# Tuning a Minibinder Against a Streptomyces STAS Domain Protein

The target is a STAS domain protein from Streptomyces, and the binder is a small helical protein, a minibinder.

Target sequence: MTTHPEQHLQLTTVDTQDSVHIDIRGDLDYLSADALVEEATAQLTERPALTDLHLGCSGLEAIDSMGLSALLMIHRHTSVAGVRLHLDDRPGTLDRILHLTGTLEYLTSSPPSRTTQLMNDNAPASRPTRLDSNT

Starting binder sequence: SSAEEFIDEIEDLIREAEEIIEKTKDPEKRRAKLQDIVQDLLLVIVRMREENLSKEELKEILKELKKLAESLDSRFRKYLEELINFLEEQAQ

Backbone model:
């Protein structure tokens, strides 16, 4: 099973009650970025109760600036949806690129979702509604 | 200055990307050539981060990155614009 007729990217999605895990194998680049973004976006749309999206990175072999942009876009989408993004099992080469480009903290723990910035840890909602957009 | 060097590099990438898109019609060959361009762009971004560029210098470089995005198809443009927006936020 493939999500794209790509020569070098394979995605495997496994879901649980509140989490989805997308295992990434191969190259994340200009040719394959859409496949990952579309899969992540579909999971966010199909699972409104989702709290955590895990991207399993152990099989990631290479990334270019478009692949980096795809991760940034996914992070923005998960943040808007109130879903925590996890980049699991990052290879050292991915960590190095994220560090050198200044994106590591943003993608793993730095820029909070808008809900997190607006909340004082006493908010009850597990995920924000979009109707709270001004808060 | 360092900003002029980065702008020149990005302008070279723009010319090369435009030429690849116009003259390489085989999708597989085009993808391979564009991957090389996009890897070179990543190295430019890493080098930009290593320089202590002023806010104004970064804005000038980001203008050239936007031109690169506009010279490419809508899919490449979408992703490059996401990266540009991130860099703009970091430059504030």
């Amino acid at each position: 099973m493939t999500t794209h007729p790509e020569q070098h990217l394979q995605l495997t999605t496994v879901d649980t009650q509140d989490s989805v895990h997308i295992d990434i194998r191969g190259d994340l680049d200009y040719l394959s970025a859409d496949a990952l973004v579309e899969e992540a976006t579909a999971q966010l749309t199909e699972r409104p109760a989702l709290t955590d999206l895990h991207l399993g990175c152990s099989g990631l072999e290479a990334i270019d600036s478009m692949g980096l942009s795809a991760l940034l876009m996914i992070h923005r989408h998960t943040s808007v949806a109130g879903v925590r993004l996890h980049l699991d099992d990052r290879p050292g080469t991915l960590d190095r690129i994220l560090h050198l480009t200044g994106t590591l903290e943003y993608l793993t723990s730095s820029p909070p979702s808008r809900t997190t910035q607006l909340m004082n840890d006493n908010a009850p909602a597990s995920r924000p509604t979009r109707l709270d957009s001004n808060t | 200055s360092s900003a002029e060097e980065f702008i020149d590099e990005i302008e070279d990438l723009i010319r090369e990307a435009e030429e690849i898109i116009e003259k390489t019609k085989d999708p597989e060959k085009r993808r391979a050539k564009l991957q090389d361009i996009v890897q070179d762009l990543l190295l430019v971004i890493v080098r930009m981060r290593e320089e202590n560029l002023s806010k104004e210098e970064l804005k000038e470089i980001l203008k050239e990155l936007k031109k690169l995005a506009e010279s490419l198809d809508s899919r490449f443009r979408k992703y490059l614009e996401e990266l540009i927006n991130f860099l703009e936020e970091q430059a504030q």

Every structure and every outcome described here was computed by a structure prediction model; none was measured in a laboratory.

## 1. L34Y

What happens when a greasy side chain near the edge of the contact area becomes an aromatic one with a hydroxyl group? Binder residue Leu34 sits on helix 2, where it makes only slight contact with the target's Tyr30. The substitution is L34Y, which adds both size and some polarity.

Prediction: the candidate ranks better than the starting design and becomes the current lead, so Tyr34 is carried forward. The modelled contacts don't explain why. Tyr34 holds no lasting contact with the target in this model, and nothing else at the interface changes noticeably. The gain is best taken as a computed preference without a visible cause.

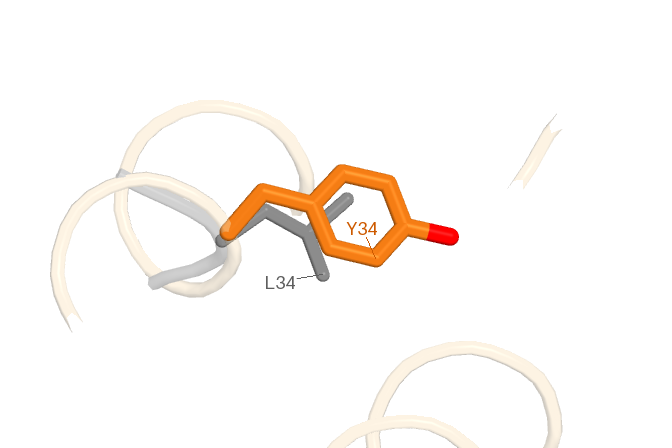
Close-up of L34Y, with the old side chain in gray and the new one in orange; target residues would be blue, but none is close enough to be drawn. In every panel, a dashed line is a polar contact in that particular model; the description keeps to bonds found in a majority of the models.

## 2. R31Y, L41P, E50L and Q90W

Can several positions change together? Three of these lie on helix 2 of the binder. Arg31 rests against the target's Tyr30 and Leu31, Leu41 lies against Ser65, and Glu50 just reaches Leu100. The fourth, Gln90, is on helix 4 and grazes Tyr106. The substitutions are R31Y, L41P, E50L and Q90W.

Prediction: this candidate ranks far worse, and the current lead stays. Tyr31 does find a hydrogen bond to the target's Asp29 and sits against Asp29 and Tyr30, but residues 41, 50 and 90 have no lasting contact, and the whole binder settles in a different position. Proline tends to disrupt helices, so L41P is a natural suspect. With four substitutions made at once, though, the blame can't be assigned.

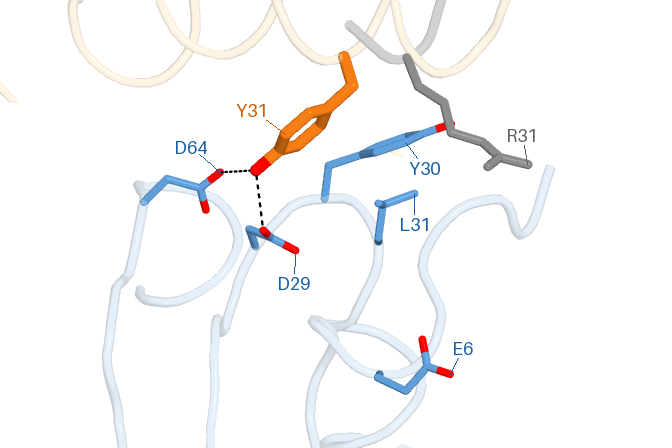
Close-up of R31Y, with target residues Glu6, Asp29, Tyr30, Leu31 and Asp64.

## 3. L83F

Would a bigger, aromatic side chain make more of a lightly used spot? Binder residue Leu83, on helix 4, lightly contacts the target's Ser65, Leu68, Ser69 and Leu72, a stretch of one target helix. The substitution is L83F.

Prediction: the candidate ranks worse, so Leu83 stays in the current lead. Phe83 makes fuller contact with Leu68 and Leu72 and also reaches Thr103, yet the binder moves as a whole. One inference is that the larger ring is hard to accommodate here without that movement, which may cost more than the new contact returns.

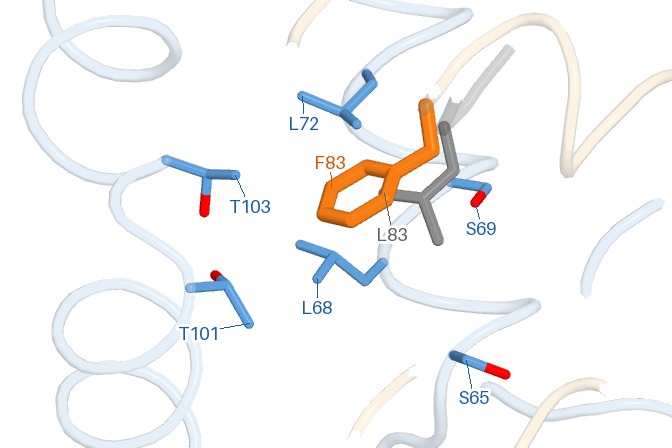
Close-up of L83F, with target residues Ser65, Leu68, Ser69, Leu72, Thr101 and Thr103.

## 4. F86L

Does position 86 need an aromatic ring, or will any greasy side chain do? Binder residue Phe86, further along helix 4, lies against the target's Leu72, Thr103 and Tyr106. The substitution F86L keeps the greasy character but removes the ring.

Prediction: the candidate ranks worse, and Phe86 remains in the current lead. Leu86 still meets the same three target residues. Elsewhere, the binder's Asp73 gains a hydrogen bond to Tyr30 and Leu83 sits more firmly against Leu72, while Lys78 loses its salt bridge with the target's Asp34. A likely reason for the drop is that leucine, smaller and without a ring, fills this place less well.

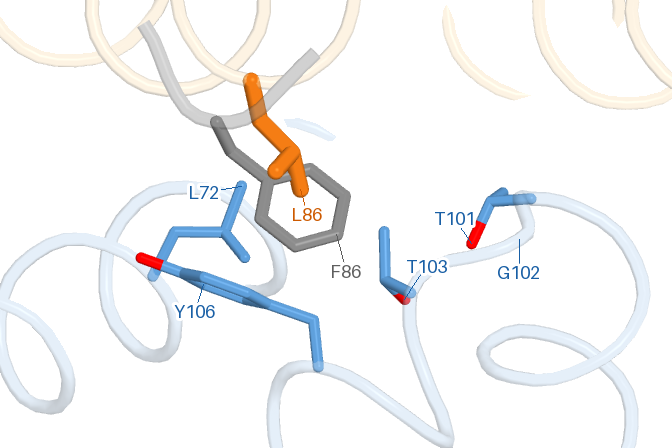
Close-up of F86L, with target residues Leu72, Thr101, Gly102, Thr103 and Tyr106.

## 5. R31Y, L43Y, Y79K and L83E

How much change can the middle of helix 4 take? Binder residue Tyr79 is deeply engaged there. It lies against the target's Ala33, Asp34, Val37, Met66, Ser69, Ala70 and Met73; its side chain hydrogen-bonds to Asp34, both side chain and backbone, and its own backbone hydrogen-bonds to Ser69. Nearby, Leu83 has light contact with Ser65, Leu68, Ser69 and Leu72. On helix 2, Arg31 touches Tyr30 and Leu31, and Leu43 has no lasting contact. The substitutions are R31Y, L43Y, Y79K and L83E.

Prediction: this candidate ranks far worse, and the current lead is unchanged. The model can't place the binder with any confidence, so there are no new contacts to interpret. Y79K trades an aromatic ring for a flexible charged chain at a crowded site, which could plausibly be damaging, but the four substitutions were never separated.

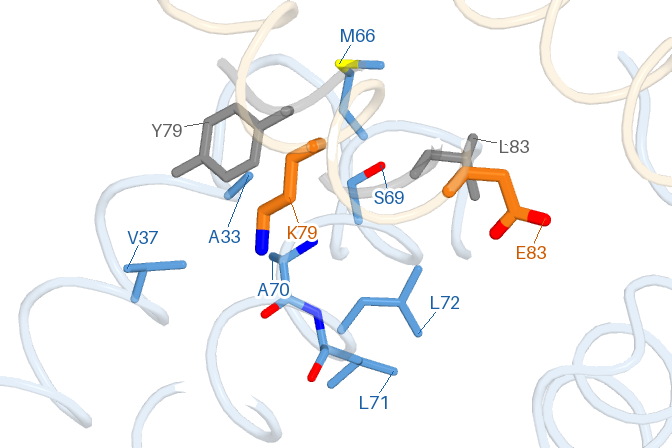
Close-up of Y79K and L83E, with the variant laid onto the earlier design's pose and target residues Ala33, Val37, Met66, Ser69, Ala70, Leu71 and Leu72.

## 6. I45Y

Is a chance at a hydrogen bond worth a bulkier side chain? Binder residue Ile45, on helix 2, rests against the target's Thr101. The substitution I45Y brings in a ring and a hydroxyl.

Prediction: the candidate ranks worse, and Ile45 stays in the current lead. The hydrogen bond does appear: the side chain of Tyr45 bonds to the backbone of Thr101 while still lying against that residue. The likely inference is that the extra bulk costs more than the bond gives back.

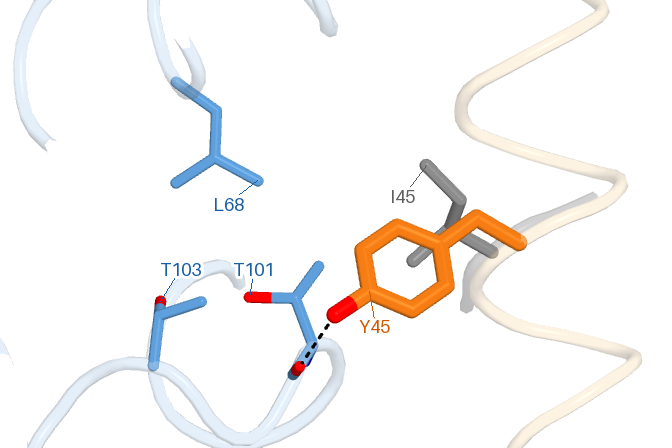
Close-up of I45Y, with target residues Leu68, Thr101 and Thr103.

## 7. E50F

Can a charged residue at the margin be put to better use? Binder residue Glu50, on helix 2, only just meets the target's Leu100. The substitution E50F replaces its negative charge with a greasy ring.

Prediction: the candidate ranks level with the current lead, which is kept with Glu50 in place. Phe50 now rests properly against Leu100, a sensible match of greasy with greasy. That contact seems to add little by itself, perhaps because it lies at the margin of the interface.

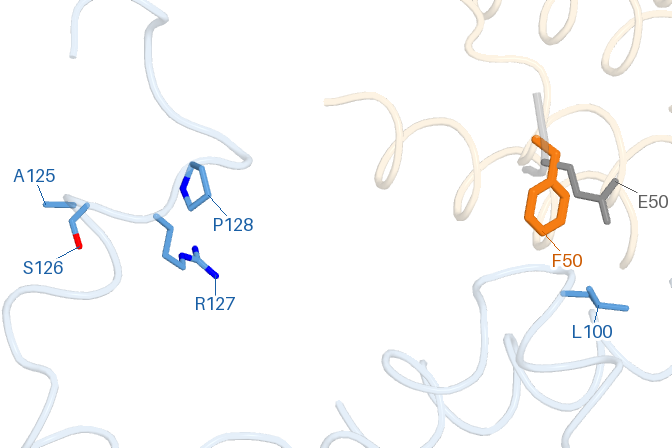
Close-up of E50F, with target residues Leu100, Ala125, Ser126, Arg127 and Pro128.

## 8. R49H

Which suits the target around Thr101 better, a long charged chain or a compact ring? Binder residue Arg49, on helix 2, lies against Thr101, and its side chain hydrogen-bonds to that residue's backbone. The substitution is R49H.

Prediction: the candidate ranks better and becomes the current lead, now carrying Tyr34 and His49. The hydrogen bond is gone, but His49 lies against Leu100, Thr101 and Gly102. The binder's Asp73, in a loop, also gains a hydrogen bond to the target's Tyr30. A reasonable inference is that the short, flat ring of histidine fits this surface more closely than the long arginine chain.

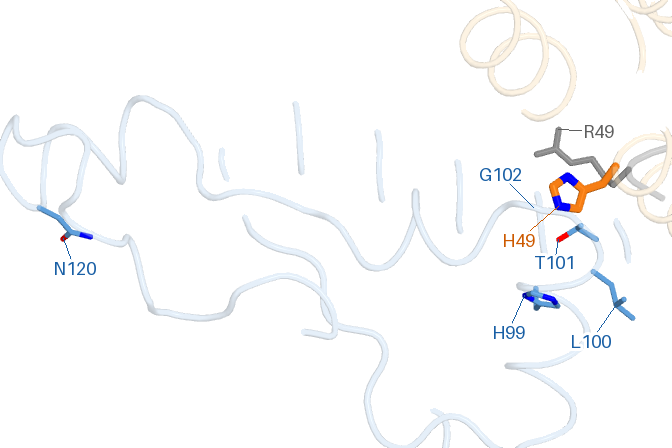
Close-up of R49H, with target residues His99, Leu100, Thr101, Gly102 and Asn120.

## 9. R31F, V38Y, F76I and Y79P

What if both helices change where they meet the target? On helix 2, Arg31 has slight contact with Tyr30, while Val38 sits against Asp64, Ser65 and Met66 and hydrogen-bonds to Ser65 through its own backbone. On helix 4, Phe76 lies against Tyr30 and Met66, and Tyr79 holds its broad set of contacts and hydrogen bonds around Asp34 and Ser69. The substitutions are R31F, V38Y, F76I and Y79P.

Prediction: this candidate ranks far worse, leaving the current lead as it was. Again the model finds no placement it trusts, so no new contacts can be described. Proline within a helix is a plausible source of trouble, and Y79P also removes the tyrosine ring, but the result belongs to the four substitutions together.

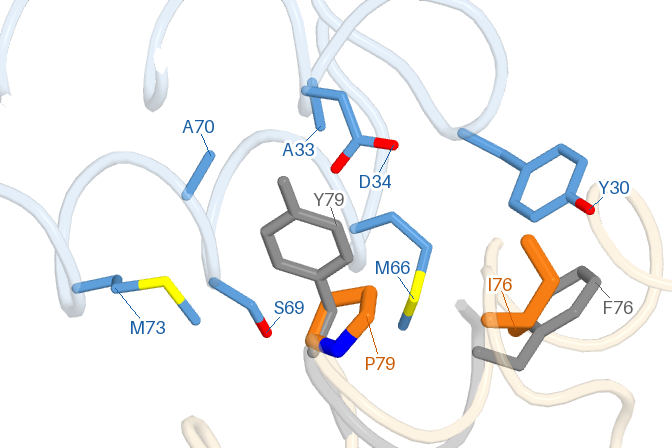
Close-up of Y79P and F76I, with the variant laid onto the earlier design's pose and target residues Tyr30, Ala33, Asp34, Met66, Ser69, Ala70 and Met73.

## 10. Q39N

Does a slightly shorter side chain matter near the target's Asp64? Binder residue Gln39, on helix 2, has only a faint contact with Asp64. The substitution Q39N keeps the amide group and shortens the chain.

Prediction: the candidate ranks about even with the current lead, which keeps Gln39. Asn39 has the same faint contact. Its neighbor Gln35 gains a hydrogen bond to Asp64 but gives up its contacts with Tyr30 and Leu31. Such a small change in a side chain of the same character would be expected to matter little.

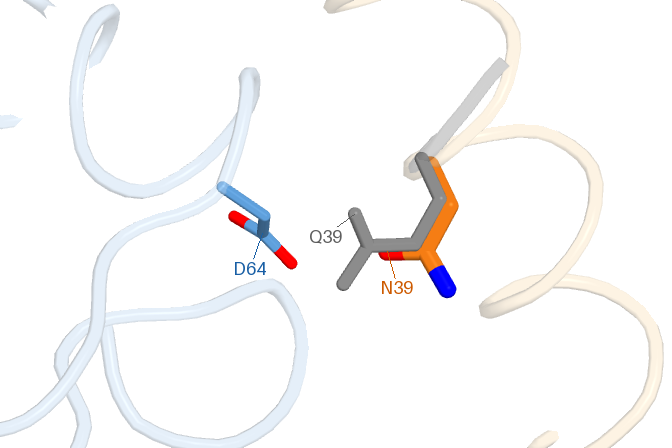
Close-up of Q39N, with target residue Asp64.

## 11. H49K

With histidine in place at position 49, how would lysine compare? His49, on helix 2 of the binder, lies against the target's Leu100, Thr101 and Gly102. The substitution H49K swaps its ring for a long, positively charged chain.

Prediction: the candidate ranks worse, and His49 stays in the current lead. Lys49 keeps only Thr101. Further away, Asp73 loses its hydrogen bond to Tyr30, Arg75 loses contact with that same residue, and the side chain of Tyr79 no longer bonds to the backbone of Ala33. The likely inference is that a flexible charged chain covers this patch less well than a ring.

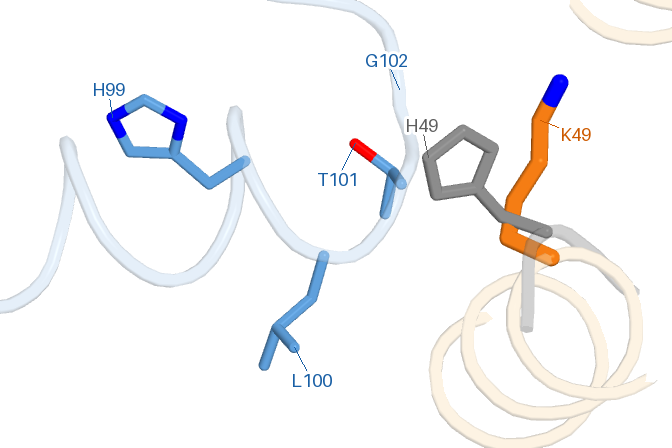
Close-up of H49K, with target residues His99, Leu100, Thr101 and Gly102.

## 12. Q39N, L42M, E51H and F86W

Can Q39N work alongside changes at other positions? On helix 2, Gln39 has its faint contact with Asp64, Leu42 rests against Ser65, and Glu51 has no lasting contact with the target. On helix 4, Phe86 lies against Leu72, Thr103 and Tyr106. The substitutions are Q39N, L42M, E51H and F86W.

Prediction: the candidate ranks better and becomes the current lead, so all four are carried forward with Tyr34 and His49. Met42 now reaches Asp64, Ser65, Leu68 and Ile97, and Trp86 adds Gly102 to the residues Phe86 already met. Gln35 trades its contacts with Tyr30 and Leu31 for a hydrogen bond to Asp64. Asn39 is still only faintly involved, and His51 not at all. Q39N alone made no real difference, so the gain probably depends on the others, perhaps through the larger greasy surface of Met42 and Trp86. Their shares can't be separated.

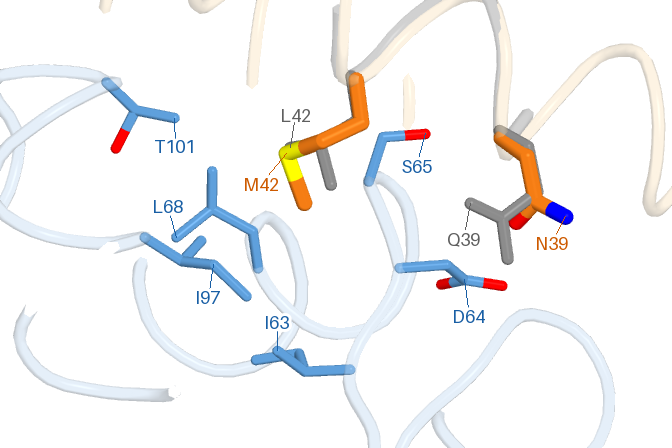
Close-up of L42M and Q39N, with target residues Ile63, Asp64, Ser65, Leu68, Ile97 and Thr101.

## 13. M42R

Could position 42 take a positive charge, given that the target's Asp64 is close by? Binder residue Met42, on helix 2, lies against Asp64, Ser65, Leu68 and Ile97. The substitution is M42R.

Prediction: the candidate ranks far worse, and Met42 stays in the current lead. The model no longer settles on a trustworthy placement for the binder. As this is a single substitution, the drop can be tied to position 42. The likely reason is that a charged side chain is poorly suited to a place beside greasy Leu68 and Ile97, whatever Asp64 might offer.

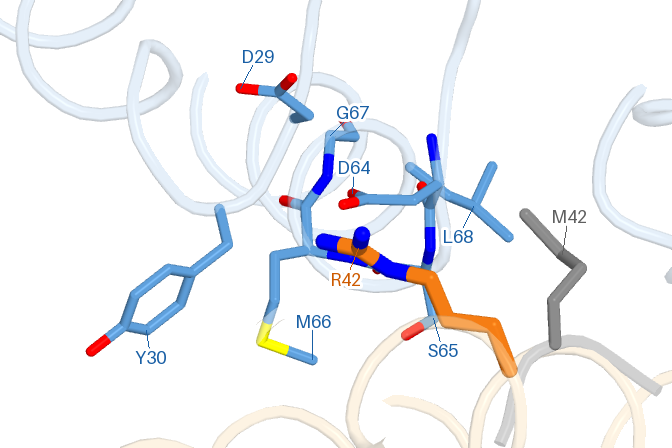
Close-up of M42R, with the variant laid onto the earlier design's pose and target residues Asp29, Tyr30, Asp64, Ser65, Met66, Gly67 and Leu68.

## 14. E89D

Does the length of an acidic side chain matter towards the end of helix 4? Binder residue Glu89 has no lasting contact with the target. The substitution E89D keeps the negative charge on a shorter chain.

Prediction: the candidate ranks much the same as the current lead, which keeps Glu89. Asp89 comes into faint contact with the target's Arg130 and Leu131. With the charge unchanged and so little contact either way, a flat result is unsurprising.

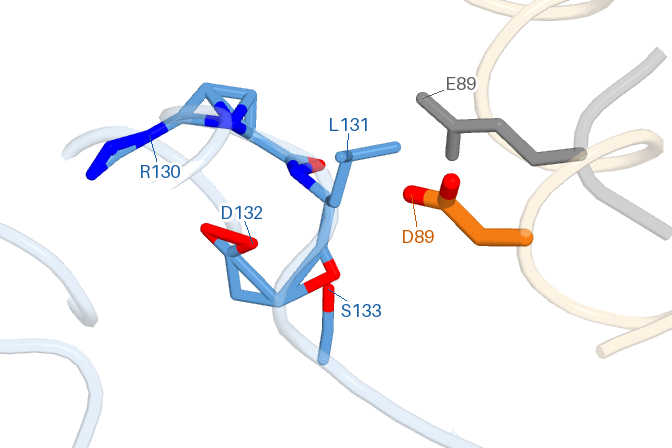
Close-up of E89D, with target residues Arg130, Leu131, Asp132 and Ser133.

## 15. H49K, on the newer lead

Does the comparison at position 49 depend on the residues around it? Met42 and Trp86 are now present, and His49 still lies against the target's Leu100, Thr101 and Gly102. The substitution is again H49K.

Prediction: the candidate ranks worse, and the current lead keeps His49. Lys49 stays against Thr101 and Gly102 but loses Leu100. The inference from the earlier test still fits: a long charged chain is a poorer partner than a compact ring for this partly greasy patch.

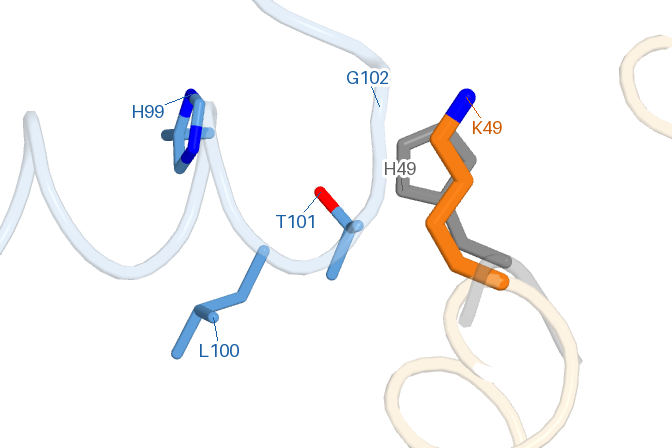
Close-up of H49K in the newer lead, with target residues His99, Leu100, Thr101 and Gly102.

## 16. L83F, on the newer lead

Might phenylalanine at position 83 behave differently beside Trp86? Binder residue Leu83, on helix 4, now has light contact with the target's Ser69 and Leu72. The substitution is again L83F.

Prediction: the candidate ranks level with the current lead, and Leu83 is kept. Phe83 sits firmly against Leu72, and the side chain of Arg75 gains a hydrogen bond to the backbone of Tyr30. No shift of the binder accompanies the ring this time, which may be why the earlier penalty is absent. Even so, the added contact brings no predicted advantage.

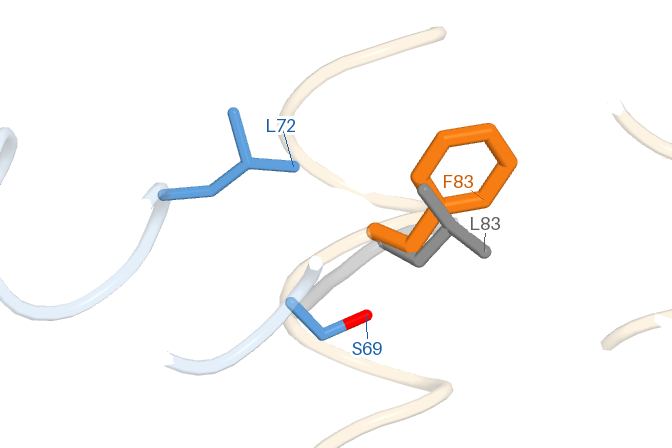
Close-up of L83F in the newer lead, with target residues Ser69 and Leu72.

## 17. V46I

Is there room for a little more greasy bulk against the target's Leu100? Binder residue Val46, on helix 2, rests against it. The substitution V46I enlarges the side chain only slightly.

Prediction: the candidate ranks about the same, and the current lead keeps Val46. Ile46 meets Leu100 just as valine does. The two side chains are close in size and character, which probably explains the lack of any real difference.

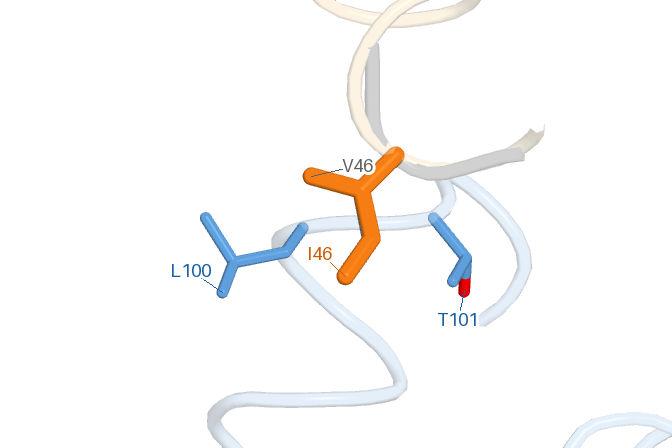
Close-up of V46I, with target residues Leu100 and Thr101.

## 18. V46F

And what about a full aromatic ring at the same place? Val46 still rests against the target's Leu100. The substitution is V46F.

Prediction: the candidate ranks worse, so Val46 stays. Phe46 meets Leu100 and also reaches Thr101, but Met42 loses its contact with Leu68. The ring may be too bulky here and disturb its surroundings, whereas isoleucine was small enough to be tolerated.

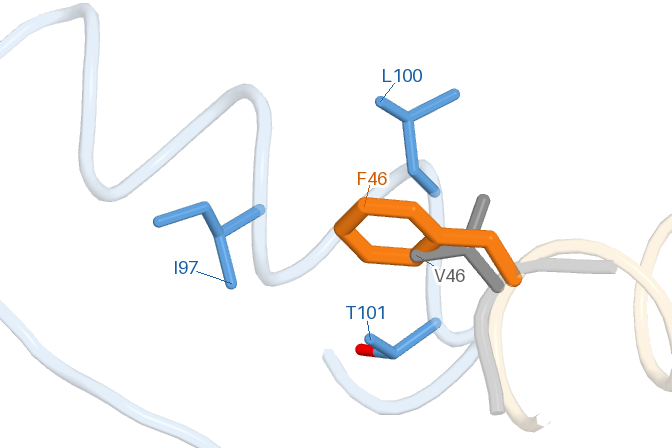
Close-up of V46F, with target residues Ile97, Leu100 and Thr101.

## The final design

The last lead is the best design overall. It carries L34Y, Q39N, L42M, R49H, E51H and F86W, and it is predicted to rank far better than the starting design, with a confidently modelled interface.

Final binder sequence: SSAEEFIDEIEDLIREAEEIIEKTKDPEKRRAKYQDIVNDLMLVIVRMHEHNLSKEELKEILKELKKLAESLDSRFRKYLEELINWLEEQAQ

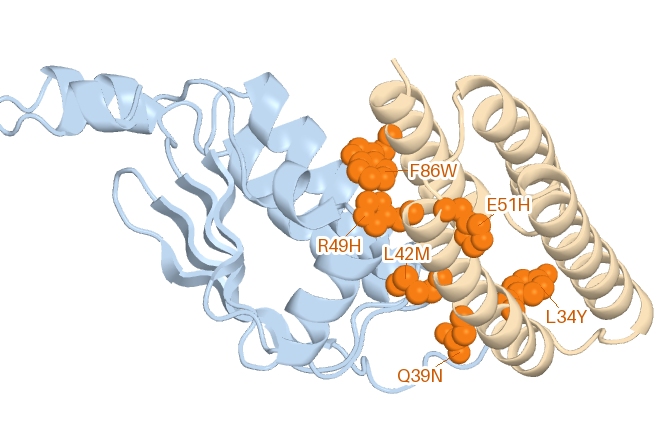
The whole final complex, with the target in pale blue, the binder in pale orange, and the side chains that differ from the start as orange spheres.

## What this target wants from a binder

The predictions favor two binder helices with different jobs. On helix 2, position 42 calls for a greasy, uncharged side chain beside the target's Leu68 and Ile97. Methionine is part of the best design, and arginine alone is predicted to be ruinous. Positions 45 and 46 favor modest, branched greasy residues near Thr101 and Leu100: isoleucine at 45, and valine or isoleucine at 46. A larger ring ranks worse at either place, even when it gains contact. Position 49 favors histidine's compact ring over arginine or lysine. Tyrosine is preferred over leucine at 34; in the final model it rests against the target's Tyr30, though the original gain had no clear cause.

On helix 4, position 86 favors a ring. Leucine ranks worse than phenylalanine, and tryptophan belongs to the best design, though its own share is unknown. Tyr79 has the richest set of modelled contacts, around Asp34 and Ser69, and is best left alone. Both candidates that changed it failed badly, but each changed other residues too. Lys78 and Arg75 form modelled salt bridges with Asp34, and Glu82 forms one with Arg76. These pairings look worth keeping, although none was tested directly.

Positions 39, 50 and 89 appear tolerant of the single changes tried, so they offer little to gain. Phenylalanine at 83 never helps. The predictions also advise against charge in the greasy patch around position 42, and suggest caution with proline inside either helix, since both candidates containing it ranked far worse in mixed company. Above all, a new contact or hydrogen bond isn't an improvement in itself: several candidates gained one and still ranked level or worse.